# Side-chain replacements in a minibinder against PrtN

The target is the pyocin activator protein PrtN from Endozoicomonadaceae.

Target sequence: MNTELMLFAKYEKPYVRLEEVCDEFFGLCEKKAKAAAASQQLPVPVVRLTESRKSPMMIRLSDLASYLDTRHQTYSNTWEKVRSVR

Starting binder sequence: SASEETLEYLRSLIRELREAVRNASSGRERRKARMEYRFALRLYRRALRRFRREERRRRGRGSQ

All structures and binding effects described here are computed, and only experiments could confirm them.

## 1. E36Y and R50Y

As a variant of the starting design, which is the first baseline, E36Y with R50Y is a weaker predicted binder. In the baseline's second helix, E36 rests against target N2 and L5, and R50 forms a salt bridge with target E12. The variant cannot be placed on the target reliably, so its contacts are unknown. Tyrosine may be too bulky at 36 and lacks the positive charge at 50, but the two effects cannot be separated.

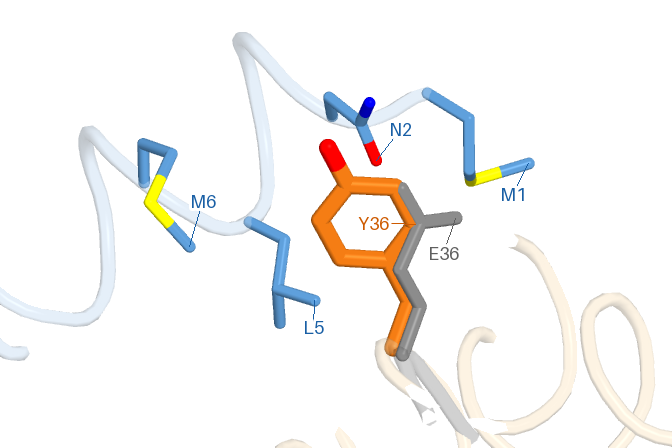
E36Y is laid onto the earlier design's pose near target M1, N2, L5 and M6, with the old side chain gray, the new one orange and target residues blue. Here and below, any dashes link polar atoms that lie close in one sampled model; the discussion ignores those that don't recur across predictions.

## 2. L13H and E16N

The L13H and E16N variant looks level with the baseline in predicted binding. In the binder's first helix, L13 only grazes target E4, whereas H13 hydrogen-bonds to it and lies against both E4 and L5. Neither E16 nor N16 makes a lasting contact. Elsewhere, binder L43 gains contact with target L5, while E36 loses target N2 and L5 and F39 loses target A9. These gains and losses may cancel, and neither replacement is kept.

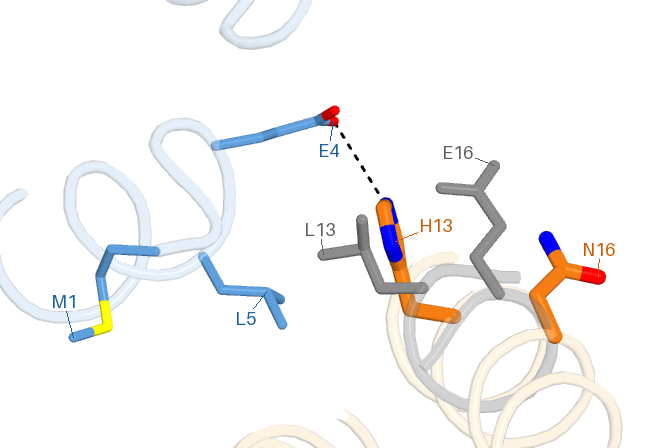
L13H and E16N are shown with target M1, E4 and L5.

## 3. K32Q and E36D

Relative to the baseline, K32Q with E36D is predicted to bind better. Both lie in the binder's second helix. K32 has no stable contact, and Q32 just brushes target M1. E36 lies against target N2 and L5, whereas the shorter D36 lies against M1 and L5 and hydrogen-bonds to the N2 backbone. A short carboxylate plausibly suits the exposed backbone at the target's N-terminus, although neither replacement is tested alone. Both enter the baseline.

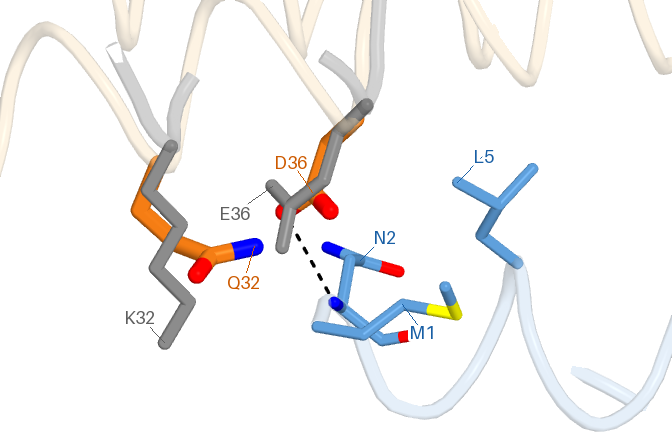
E36D and K32Q are shown with target M1, N2 and L5.

## 4. L43I

The L43I form of the binder is expected to grip the target less tightly. L43, in the second helix, covers target F8 and A9. I43 retains F8 but loses A9, while binder A40 gains contact with target L5. Isoleucine is equally large but branches closer to the backbone, so shape probably matters on this hydrophobic patch. The baseline keeps L43.

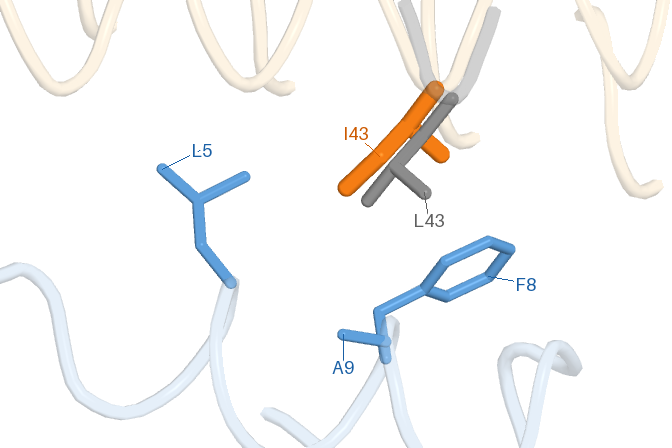
L43I is shown with target L5, F8 and A9.

## 5. R52A

As a variant of the baseline, R52A is predicted to be about equally effective. Neither arginine nor alanine at this position in the second helix engages the target consistently, which likely explains why losing a long, charged side chain matters so little. The replacement is not kept.

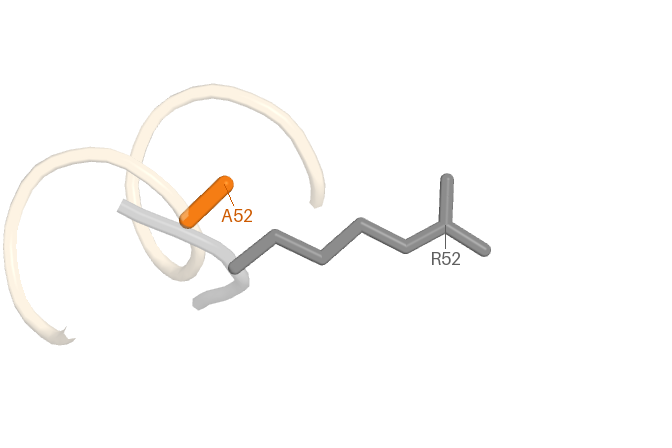
R52A is shown with no target residue close enough to be drawn.

## 6. Y9M

Y9M appears to leave predicted binding essentially unchanged. Y9, in the binder's first helix, hydrogen-bonds to target E4 and sits against E4, F8 and P14. M9 gives up the hydrogen bond but keeps the other contacts and also reaches target L61. Either the hydrogen bond contributes little or the added nonpolar contact makes up for it. Y9 stays.

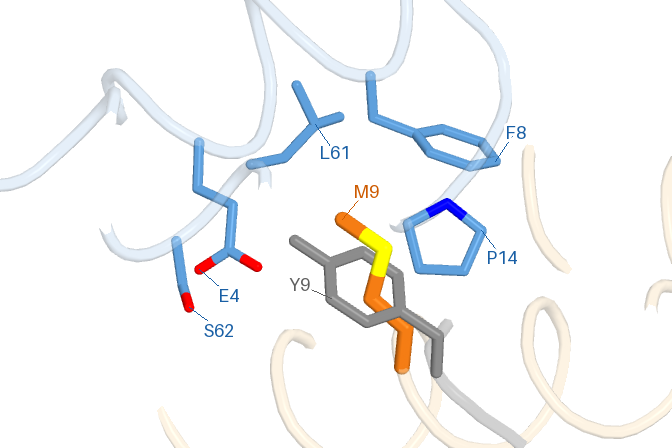
Y9M is shown with target E4, F8, P14, L61 and S62.

## 7. L17M and R50I

Relative to the baseline, L17M with R50I is predicted to bind worse. L17, in the first helix, rests on target N2, whereas M17 only skims N2 and L5. I50 cannot reproduce the salt bridge from R50 to target E12 and makes no lasting contact. Binder L13 also loses target L5 and D36 loses target M1, although A40 gains L5. The missing salt bridge is a plausible cause, but looser packing near the target's N-terminus may contribute. Neither replacement is kept.

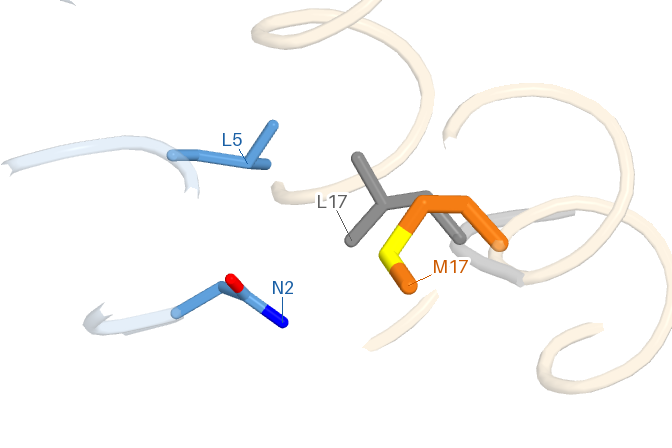
L17M is shown with target N2 and L5.

## 8. F39M

The F39M form is modelled as gripping the target about as tightly as the baseline. F39, in the second helix, spans target M1, L5 and A9, while M39 contacts only L5. The smaller footprint has no clear cost, which suggests that the ring adds less than its contacts imply. F39 is retained.

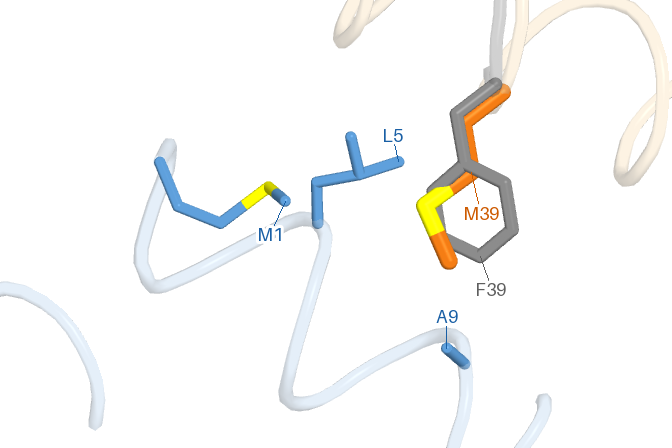
F39M is shown with target M1, L5 and A9.

## 9. L10F

As a variant of the baseline, L10F is a much weaker predicted binder. L10, in the first helix, lies against target F8, and with F10 no dependable bound arrangement emerges. Both side chains are hydrophobic, so the likely problem is size or shape: a rigid ring may crowd target F8 or disturb the packing between the binder's helices. L10 stays.

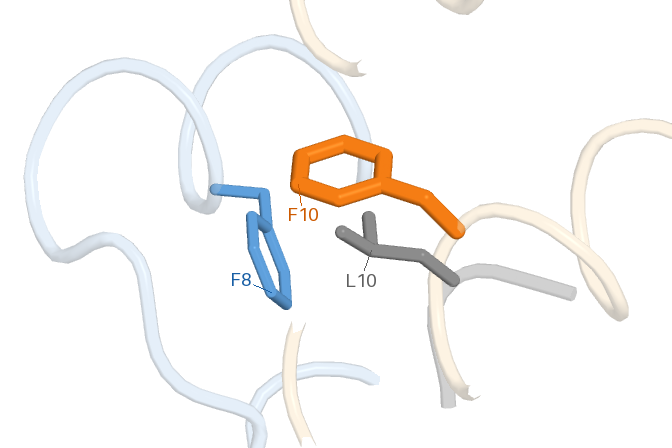
L10F is shown with target F8.

## 10. R46D

R46D looks like a step backward in predicted binding. R46, in the second helix, forms a salt bridge with E12 in a target loop, whereas D46 has no stable contact. The short, negative side chain removes that attraction and may also be repelled by E12. The baseline keeps R46.

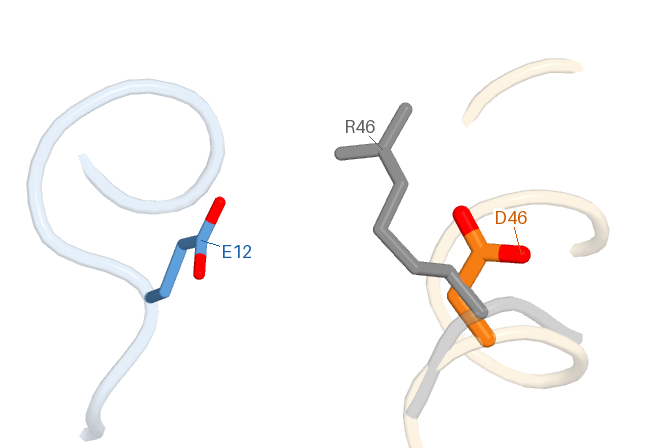
R46D is shown with target E12.

## 11. F39N

Relative to the baseline, F39N is predicted to bind about the same. The contacts of F39 with target M1, L5 and A9 shrink to a glancing touch between N39 and L5. The contacts do not explain why this loss is tolerated, but together with F39M the result suggests that position 39 contributes little. The replacement is not kept.

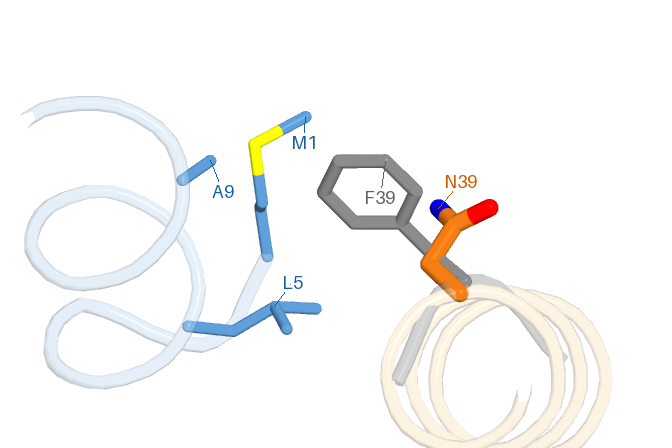
F39N is shown with target M1, L5 and A9.

## 12. R50N

The R50N form is expected to hold the target less tightly. Short, neutral N50 loses the salt bridge to target E12 and forms nothing lasting in its place. This variant isolates position 50 and agrees with the paired variants containing tyrosine or isoleucine there. All fare worse than their baselines, which points to a need for arginine's charge and reach. R50 stays.

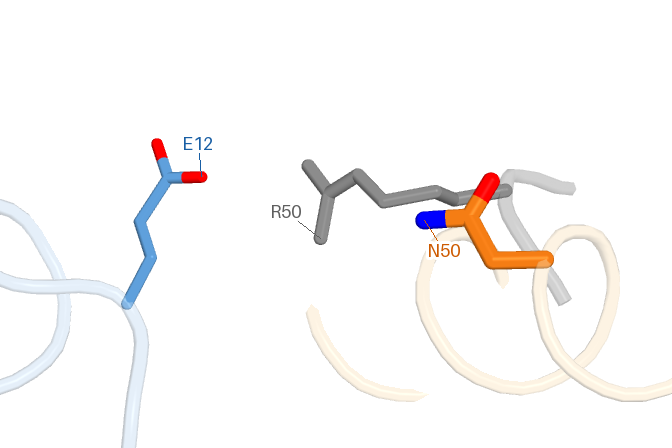
R50N is shown with target E12.

## 13. A40I

As a variant of the baseline, A40I is predicted to be a far weaker binder. A40, in the second helix, makes marginal contact with target L5, and the I40 variant yields no trustworthy placement on the target. A light contact need not mean spare room: the branched side chain probably collides with target L5 or with neighboring binder residues. A40 is retained.

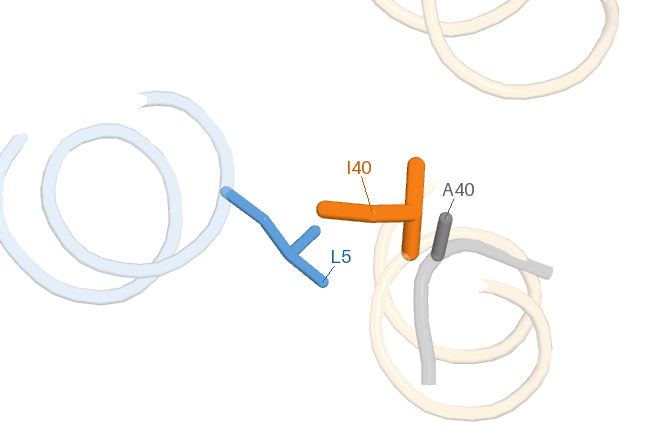
A40I is laid onto the earlier design's pose beside target L5.

## 14. A47L

A47L looks like an improvement in predicted binding. A47, in the second helix, has no persistent contact, whereas L47 reaches target F8 and E12. Binder A40 also settles against target L5. Leucine likely fills open space beside F8, extending the nonpolar cover that binder L10 and L43 give this ring. A47L joins K32Q and E36D in the baseline.

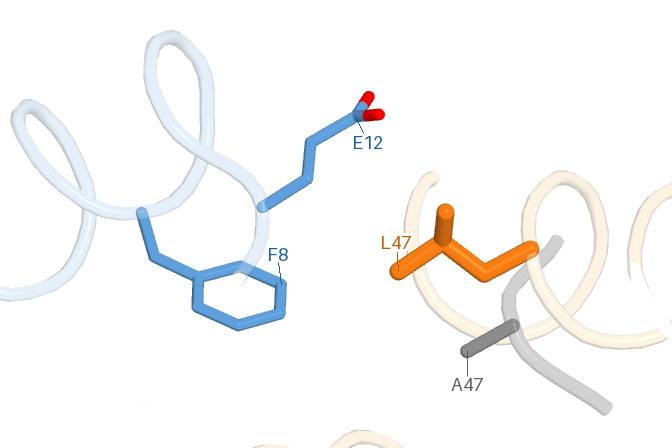
A47L is shown with target F8 and E12.

## 15. R61L

Relative to the baseline, R61L is expected to bind about equally well. Binder position 61 lies in the loop at the C-terminus, and neither side chain makes a sustained contact with the target. Added hydrophobicity presumably offers nothing without a surface to meet. The baseline is unchanged.

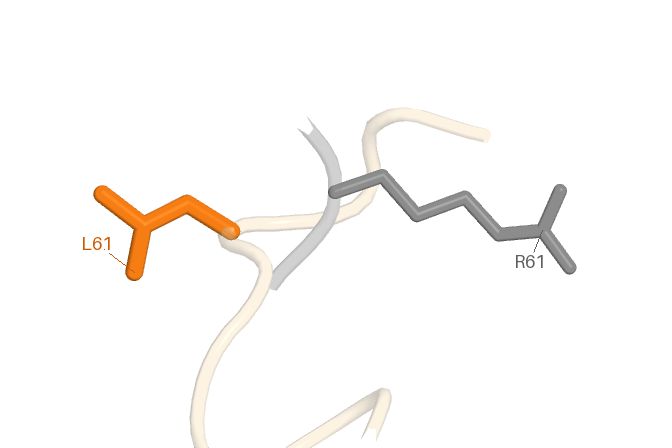
R61L is shown with the old binder laid onto the new pose and no target residue close enough to be drawn.

## 16. E16R

The E16R form is predicted to grip the target more tightly. In the current baseline, E16 in the first helix places its negative charge near target E4, whereas R16 forms a salt bridge with that residue. The gain probably comes from turning repulsion into attraction. Neutral N16 brought no clear gain earlier, which fits a need for positive charge, although that variant also carried L13H and had a different baseline. E16R is kept.

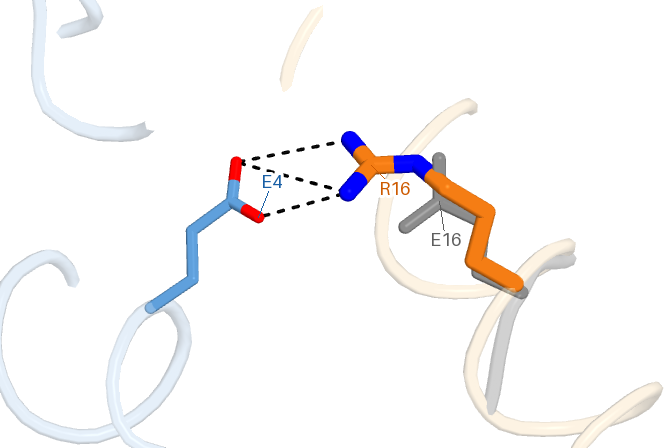
E16R is shown with target E4.

## Final design

The best design carries E16R, K32Q, E36D and A47L. Its predicted binding is far better than that of the starting design, and its interface is modelled with confidence.

Final binder sequence: SASEETLEYLRSLIRRLREAVRNASSGRERRQARMDYRFALRLYRRLLRRFRREERRRRGRGSQ

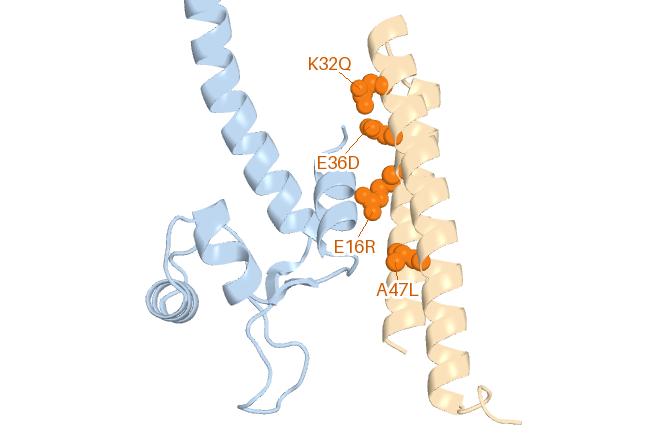
The final complex shows the target in pale blue and the binder in pale orange, with side chains that differ from the start as orange spheres.

## What the predictions favor

The predictions favor a closely fitted, largely nonpolar surface against target L5, F8 and A9. Binder T6, Y9, L10, L43 and L47 surround target F8, while L13 and A40 meet target L5. Leucine is preferred at binder positions 10, 43 and 47, and alanine at 40. A ring at 10 and a larger, branched side chain at 40 carry the heaviest predicted penalties, and even isoleucine at 43 is unfavorable.

Around this patch, the predictions favor long, positive side chains facing the target's glutamates: R16 for target E4 and R50 for target E12. Acidic residues at binder positions 16 and 46 and neutral ones at 50 are best avoided. R46 is preferred over aspartate, although its salt bridge is not among the final model's contacts. At the target's N-terminus, binder D36 supplies a hydrogen bond to the N2 backbone, with its predicted benefit shown only in combination with Q32.

Binder position 9 accepts tyrosine or methionine, and position 39 tolerates even a small polar residue despite lying at the interface. Positions 52 and 61 make no stable target contact, and the replacements tried there offer no predicted gain.